Q: A binding site on a DUF5666 domain-containing protein from Bacteria mixes oily side chains with both acids and bases. What chemical problem does that pose for the nanobody that starts this series?
Target: MAQFRATVVSFDAGTWRATLRFDGSAPQAVSGVRTARNIPSAEMTSGRKVLVDTGDHGNADDMVVFGVWS
Starting nanobody: QVQLVETGGGLVQAGGSLRLSCAASGNIFSIRVMGWFRQAPGKQRELVAAIDRGRNAIYADSVKGRFTISRDNTKGSVYLQMNSLKPEDTAVYYCAALAEEPDGEYDVYWGRGTQVTVSS

Computed backbone of the complex, before any changes:
Amino acid sequence: MAQFRATVVSFDAGTWRATLRFDGSAPQAVSGVRTARNIPSAEMTSGRKVLVDTGDHGNADDMVVFGVWS
Amino acid sequence: QVQLVETGGGLVQAGGSLRLSCAASGNIFSIRVMGWFRQAPGKQRELVAAIDRGRNAIYADSVKGRFTISRDNTKGSVYLQMNSLKPEDTAVYYCAALAEEPDGEYDVYWGRGTQVTVSS
Repeated sequence: MAQFRATVVSFDAGTWRATLRFDGSAPQAVSGVRTARNIPSAEMTSGRKVLVDTGDHGNADDMVVFGVWS
Repeated sequence: QVQLVETGGGLVQAGGSLRLSCAASGNIFSIRVMGWFRQAPGKQRELVAAIDRGRNAIYADSVKGRFTISRDNTKGSVYLQMNSLKPEDTAVYYCAALAEEPDGEYDVYWGRGTQVTVSS
């Protein structure tokens, strides 16, 4: 478990989930990542930098976007 | 249901040090991650550092080697030791916490911020 920097590829306001490209990883995007509810959807635009917490359990469903910057 | 209060900001000369503290209250055991962000006038907010329950930390490149984040999980406190301060570090520093709510969803809580001013 750890935090990772990522870049928003897209955001689905209907599901409140993001598609991200993780910094320093293969170029493959990861879809279906939860996003904290009170991040305004207008901040989740393509190219925005985010911090992702992967949780304590090593479970992909535990990943959560928080910390939007740039 | 988490409240965050930052302390420790102030005016310091370049090359000096400050230690910021952030105390969480409320449902502190729901907090997964605590961190620090900063915003200077006319600039976008930027990541400074964040730390999870296992004390794994991440830092912005501009602060690596100068800043150290630490965390006391039982108190719900996070700290930022800032050494070798530069005028470019001048900003309002915000504490943030990612918390899991009782309904299984997640919210981010922010403090009001503390001013750090580094004079040359």

A: The binder has to cover nonpolar surface and answer charges of both signs within one small area. The target offers F4, L51, V64 and F66 as oily surface, D53 and D62 as acids, and R5, R34 and R37 as bases. At the start, nanobody R32 in CDR1 engages D53 and D62, I58 in CDR2 lies against F4, R5 and L51, and CDR3 sets L98 and V108 on F66 while D103 and D107 pair with R37. Numbers simply count along each chain, not by an antibody scheme. Structures and binding effects here are all computed, not measured, and may be mistaken.

Q: Call the best design so far the parent sequence. Trial 1 makes two CDR3 changes, E101→D/V108→N. How does it fare?

A: It is predicted to bind about as well as the parent sequence, which stays as it is. Nanobody D101 forms a salt bridge with target R37, which E101 hardly met. N108 keeps V108's backbone H-bond to target N38 and its contact with F66, and its side chain adds an H-bond to the backbone of G67. The salt bridge between nanobody D61 and target R5 disappears, which may offset these gains.

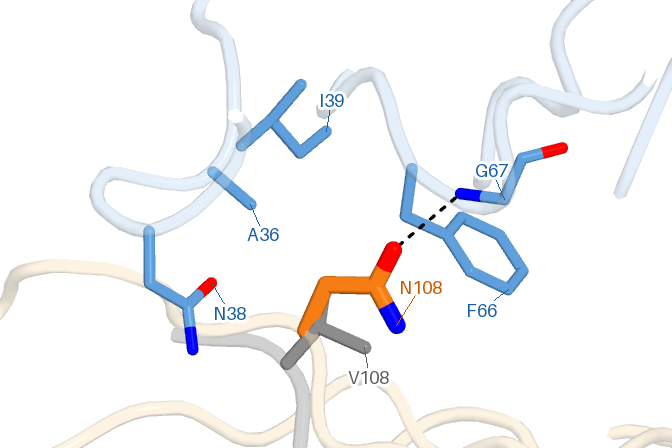
V108→N in close-up, with the old side chain in gray, the new one in orange, and the target's A36, N38, I39, F66 and G67 in blue. The close-ups each come from a single predicted structure, whose polar contacts are dashed; the text goes by what most predictions agree on, which may be fewer bonds.

Q: Trial 2 joins CDR1 to CDR3 with R32→L/V108→T. What happens?

A: Predicted affinity falls, so neither change is kept. R32 had a salt bridge with target D53 and side-chain H-bonds to the backbone of D53 and D62; L32 only grazes D53 and M1. T108 holds on to N38 and F66 and gains a side-chain H-bond to the backbone of F66. The likelier weak point is L32, since an uncharged side chain cannot answer an acid, but the two changes were tested together.

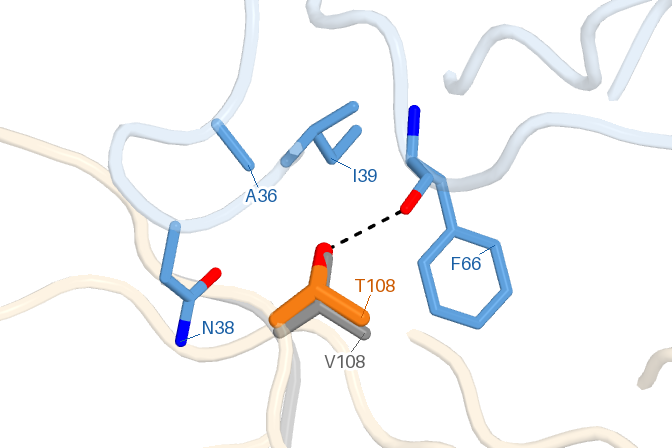
V108→T beside the target's A36, N38, I39 and F66.

Q: Trial 3 rewrites three neighbors in CDR2: A50→Y/I51→L/D52→H. Does that alter the prediction?

A: Hardly: it scores level with the parent sequence, which is retained. Y50 reaches target F4 and F66, where A50 made little contact. H52 trades D52's H-bond to Q3 for one to D53, and also touches G55. L51 loses the backbone H-bond that I51 made to Q3. The whole modelled pose shifts, so the contacts don't show which change helps or hurts.

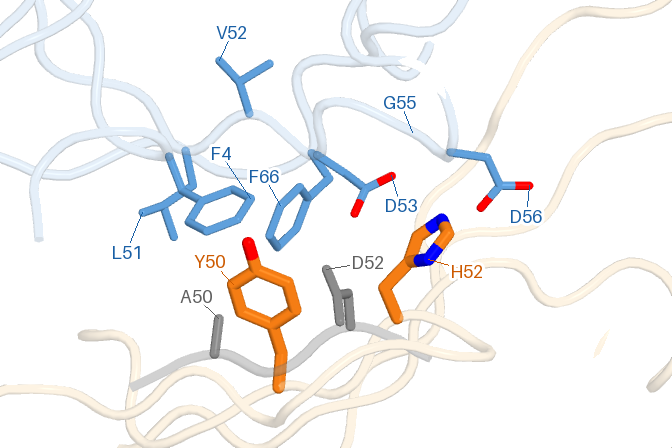
D52→H and A50→Y near the target's F4, L51, V52, D53, G55, D56 and F66.

Q: Trial 4 pairs V33→I in CDR1 with D107→S in CDR3. Where does it land?

A: It is expected to be a weaker binder than the parent sequence, which carries on. I33 touches the same target residues as V33: Q3, D53 and F66. S107, however, loses D107's salt bridge with R37 and only brushes A36 and N38. A small, neutral side chain probably offers that arginine too little, although nanobody R32 also drops its H-bond to the backbone of D53.

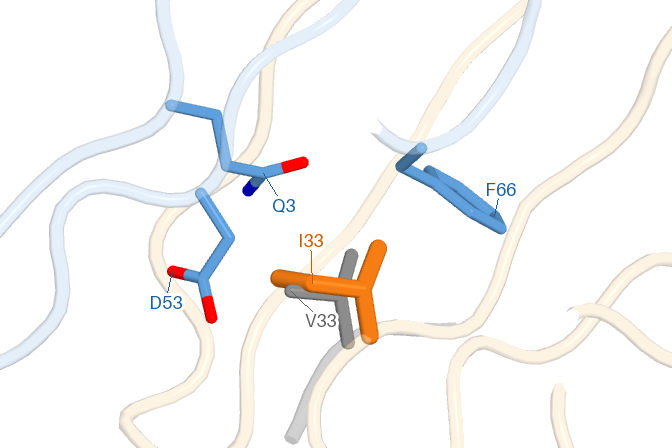
V33→I against the target's Q3, D53 and F66.

Q: Trial 5 is R32→G/L98→T, again spanning CDR1 and CDR3. How does it compare?

A: This pair scores below the parent sequence and is set aside. G32 barely meets target D53, and R32's salt bridge and H-bonds are gone. T98 makes an H-bond to D53 and stays against F66, but gives up V64. A plausible reason is that glycine has no side chain with which to pair with the acid.

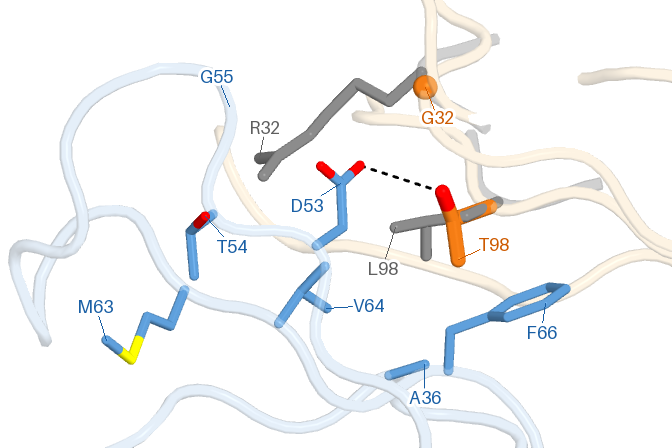
L98→T and R32→G among the target's A36, D53, T54, G55, M63, V64 and F66.

Q: Trial 6 changes one residue in each loop: R32→H/I58→P/Y106→L. What is the verdict?

A: It is predicted to bind worse, and the parent sequence is unchanged. H32 only skims target M1 and D53. P58 keeps Q3 and L51 but leaves F4 and R5. L106 retains the backbone H-bonding with R37 and the contact with V64, yet no longer covers R34. Lost contact at all three positions probably adds up, and no single one can be blamed.

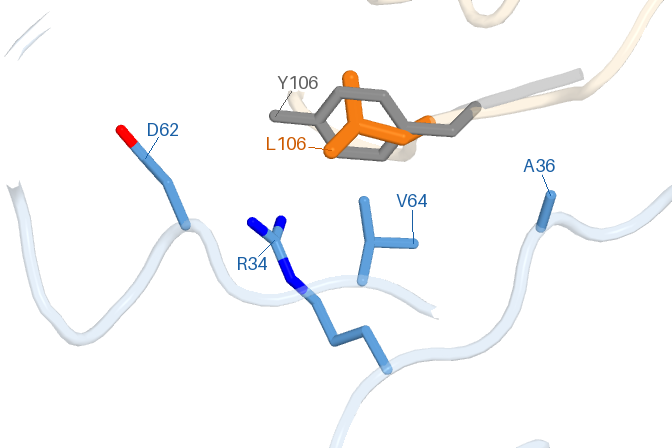
Y106→L beside the target's R34, A36, D62 and V64.

Q: Trial 7 substitutes larger nonpolar residues, V33→L/L98→W. Is there room for them?

A: Apparently not: predicted affinity falls sharply, and the parent sequence stands. V33 had rested on target Q3, D53 and F66, and L98 on V64 and F66. The new complex is modelled too uncertainly for its contacts to be read. Added bulk may be the trouble, but this pair cannot say at which position.

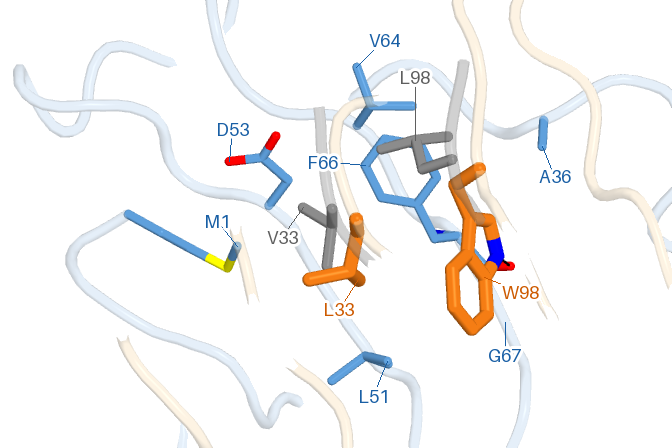
V33→L and L98→W near the target's M1, A36, L51, D53, V64, F66 and G67.

Q: Trial 8 tries rings at two sites, I58→Y in CDR2 and V108→H in CDR3. Does it gain anything?

A: No, it is expected to be a weaker binder, so both positions revert. Y58 stays on target R5 and L51 and adds W69, but leaves Q3 and F4. H108 preserves the backbone H-bond to N38 and the contact with F66, and its side chain adds an H-bond to the backbone of F66. These mixed contacts don't clearly explain the drop.

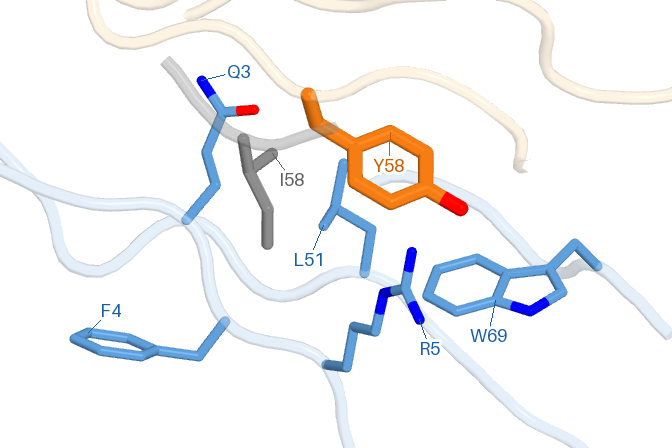
I58→Y beside the target's Q3, F4, R5, L51 and W69.

Q: Trial 9 stays in CDR2 with D52→K/R53→Q/I58→V. How does this set do?

A: It scores below the parent sequence, which remains in place. K52 forms a salt bridge with target D53, where D52 had put a like charge, and its side chain H-bonds to the backbone of G55. But Q53 loses R53's salt bridge with D56, and V58 touches only Q3, no longer F4, R5 or L51. The new charge pair is probably outweighed by what its partners give up.

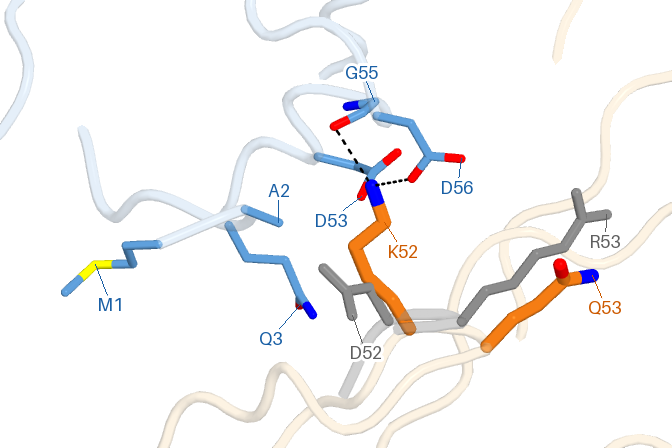
D52→K and R53→Q near the target's M1, A2, Q3, D53, G55 and D56.

Q: Trial 10 trims two side chains, I51→S in CDR2 and D107→A in CDR3. What follows?

A: Predicted affinity falls, and neither change is carried forward. S51 no longer makes I51's backbone H-bond to target Q3. A107 loses the salt bridge with R37 and merely grazes A36, R37 and N38. As with serine, a small uncharged residue at 107 likely gives R37 too little, though the change at 51 may share the cost.

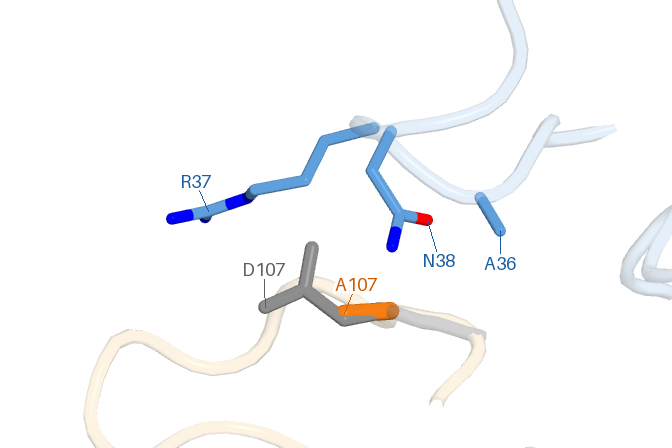
D107→A beside the target's A36, R37 and N38.

Q: Trial 11 introduces two phenylalanines, R53→F/L98→F. Do they help?

A: The pair is predicted to bind worse, leaving the parent sequence as before. F53 gives up the salt bridge with target D56. F98 keeps V64 and F66 and even adds D53, but nanobody R32 loses its H-bonds to the backbone of D53 and D62. The bulkier ring at 98 may disturb that arginine.

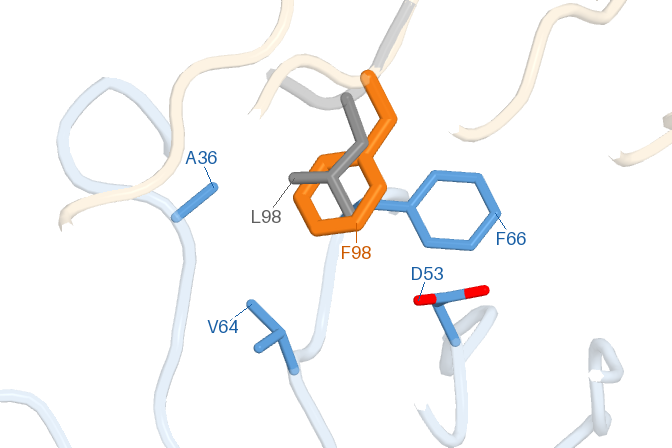
L98→F against the target's A36, D53, V64 and F66.

Q: Trial 12 combines A57→T in CDR2 with G104→D in CDR3. How does it score?

A: It scores above the parent sequence, so both changes are carried forward. D104 gains a salt bridge with target R34 and a backbone H-bond to the same residue, which G104 scarcely met. T57 only brushes Q3. The opposite charge facing R34 is the likelier source of the gain, though the two were not tested apart.

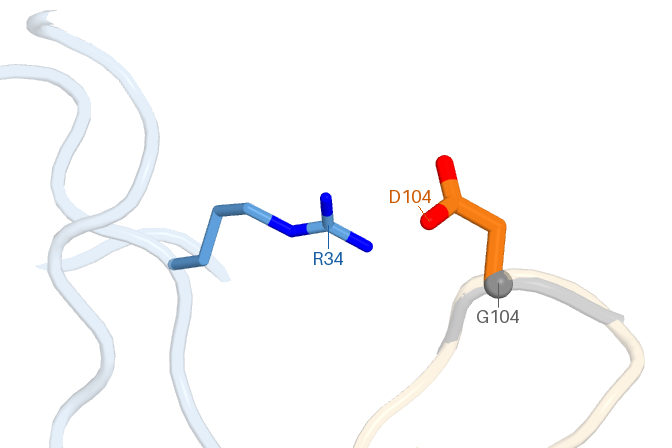
G104→D facing the target's R34.

Q: On that new parent, trial 13 makes R55→G/N56→G in CDR2 and D107→F in CDR3. What is the result?

A: It is expected to be a stronger binder, and all three changes join the parent sequence. Yet the contacts don't explain why. R55 had no steady contact, and neither does G55. G56 loses N56's contact with target A2 and its side-chain H-bond to the backbone of M1. F107 gives up the salt bridge with R37 but remains against N38. Perhaps a broad aromatic ring suits this spot better than the small residues tried earlier, but the glycines may matter too.

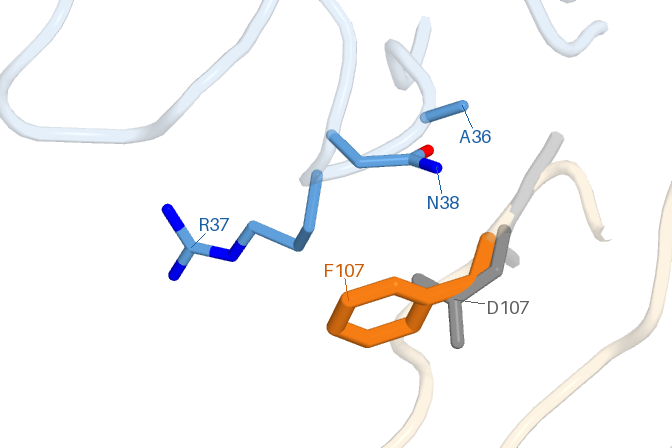
D107→F beside the target's A36, R37 and N38.

Q: Trial 14 returns to two earlier positions with I58→L/L98→F. Does the updated parent tolerate them?

A: It does not: the pair is predicted to bind far worse, and both are dropped. L58 keeps target Q3 and adds R5, while F98 adds D53 to V64 and F66. Extra contact therefore brings no benefit here. Nanobody R32 again loses its H-bond to the backbone of D53, so crowding by the ring at 98 is a reasonable suspicion.

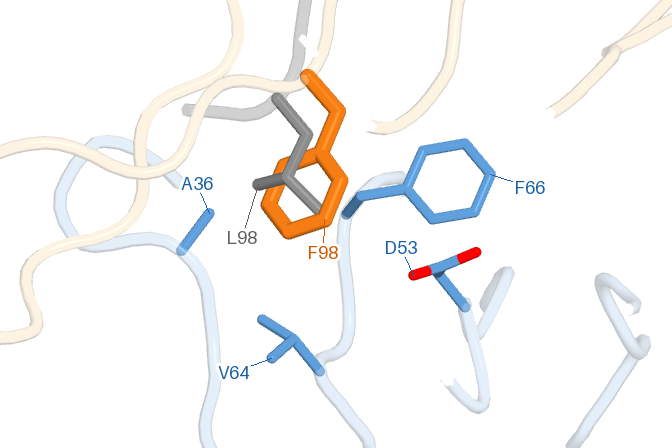
L98→F, on the updated parent, with the target's A36, D53, V64 and F66.

Q: Trial 15 alters the end of CDR3 with E105→K/F107→M/V108→L. How does it turn out?

A: Predicted affinity falls, so the parent sequence keeps E105, F107 and V108. K105 still lies on target R37 but loses E105's salt bridge. M107 touches R37 and N38, and L108 keeps the backbone H-bond to N38 while leaving F66. Placing a positive lysine against an arginine is probably unfavorable, though all three changes could contribute.

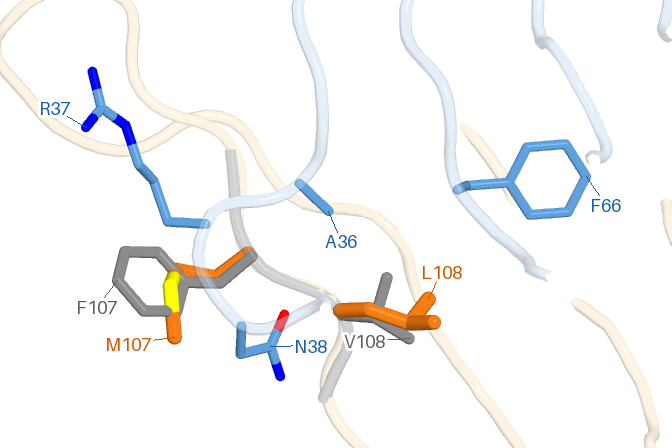
V108→L and F107→M near the target's A36, R37, N38 and F66.

Q: Trial 16 is T57→L in CDR2 with L98→P in CDR3. What does the prediction say?

A: It falls far below the parent sequence, which is kept. T57 had only light contact with target A2 and Q3, whereas L98 sat on V64 and F66. The modelled pose is too unsure to show new contacts. Losing leucine's nonpolar bulk at 98 may be the greater cost.

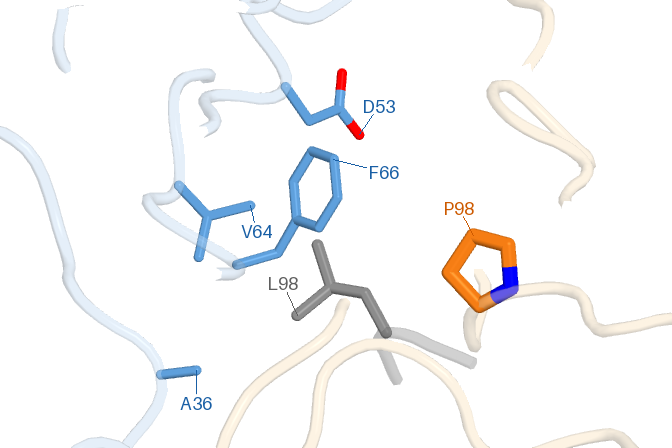
L98→P beside the target's A36, D53, V64 and F66.

Q: Trial 17 makes two mild changes, D52→N in CDR2 and D103→E in CDR3. Is either felt?

A: Together they score above the parent sequence, and both are adopted. D52 had placed a negative charge near target D53; N52 instead H-bonds to D53 and rests on F4. Residue 103 has no steady contact before or after. Removing the like charge is the probable benefit, although E103 was never tested alone.

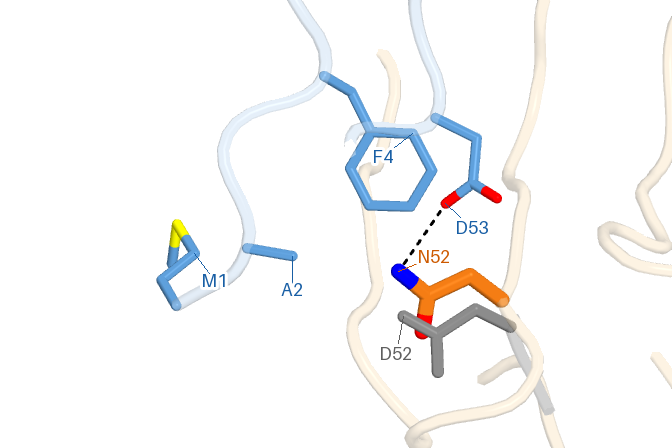
D52→N near the target's M1, A2, F4 and D53.

Q: Trial 18 applies R32→G/I58→R to this parent. What becomes of it?

A: It is predicted to bind far worse, and the parent sequence stays. G32 loses every steady contact with target D53 and D62. R58 swaps F4 and R5 for Q3, while nanobody Y59 loses its backbone H-bond to R5 and N52 its H-bond to D53. Removing the positive charge that met D53 is a likely cause, with R58 possibly adding to the damage.

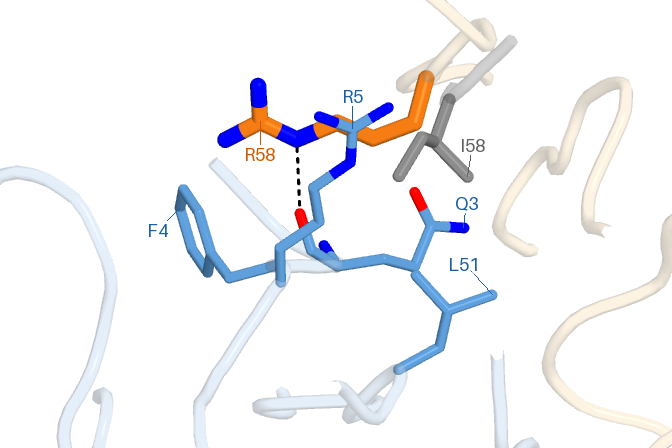
I58→R beside the target's Q3, F4, R5 and L51.

Q: Trial 19 makes G56→R in CDR2 and L98→Q/Y106→W in CDR3. How does that compare?

A: Predicted affinity drops by a large margin, and none of the three is kept. L98 had covered target V64 and F66, and Y106 had covered R34 and V64 while H-bonding through its backbone with R37. The new pose is too uncertain to read. Polar glutamine probably suits the oily patch poorly, but the other changes may also hurt.

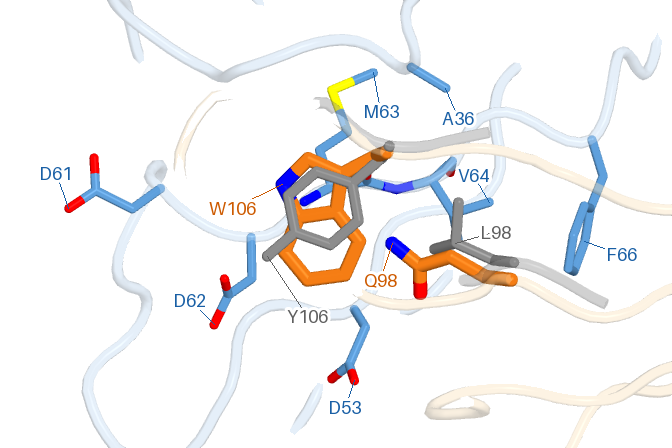
Y106→W and L98→Q among the target's A36, D53, D61, D62, M63, V64 and F66.

Q: Which sequence is best overall?

A: It is the parent left by trial 17, carrying D52→N, R55→G, N56→G, A57→T, D103→E, G104→D and D107→F. It is predicted to bind far better than the starting nanobody, though whether it truly binds is unknown.
Best design: QVQLVETGGGLVQAGGSLRLSCAASGNIFSIRVMGWFRQAPGKQRELVAAINRGGGTIYADSVKGRFTISRDNTKGSVYLQMNSLKPEDTAVYYCAALAEEPEDEYFVYWGRGTQVTVSS

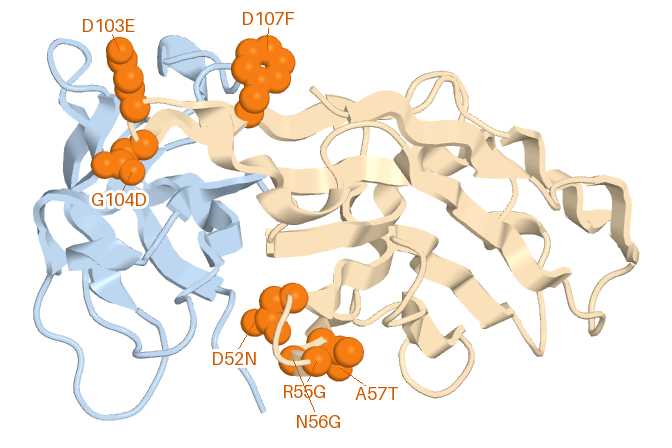
The whole final complex, with the target in pale blue, the nanobody in pale orange, and the side chains that differ from the start as orange spheres.

Q: What, then, does this target want from a binder?

A: The predictions favor a positive R32 against target D53 and D62: leucine, histidine and glycine all score lower there, always alongside other changes. They favor leucine at 98, on V64 and F66, since smaller, larger and polar replacements all do worse. I58 and Y106 also look best left alone, as does V108, where only asparagine breaks even.

Around the target's arginines, acids are useful: D104 for R34 and E105 for R37. At 107, phenylalanine appears in a better-scoring set, while serine, alanine and methionine appear in worse ones. Near D53, neutral N52 looks preferable to an acid.

What to avoid is extra bulk at 98, lost charge at 32, and a positive charge facing R37. More contacts alone are no guarantee, as phenylalanine at 98 shows. Because every trial combined changes, these remain leanings, best checked one change at a time.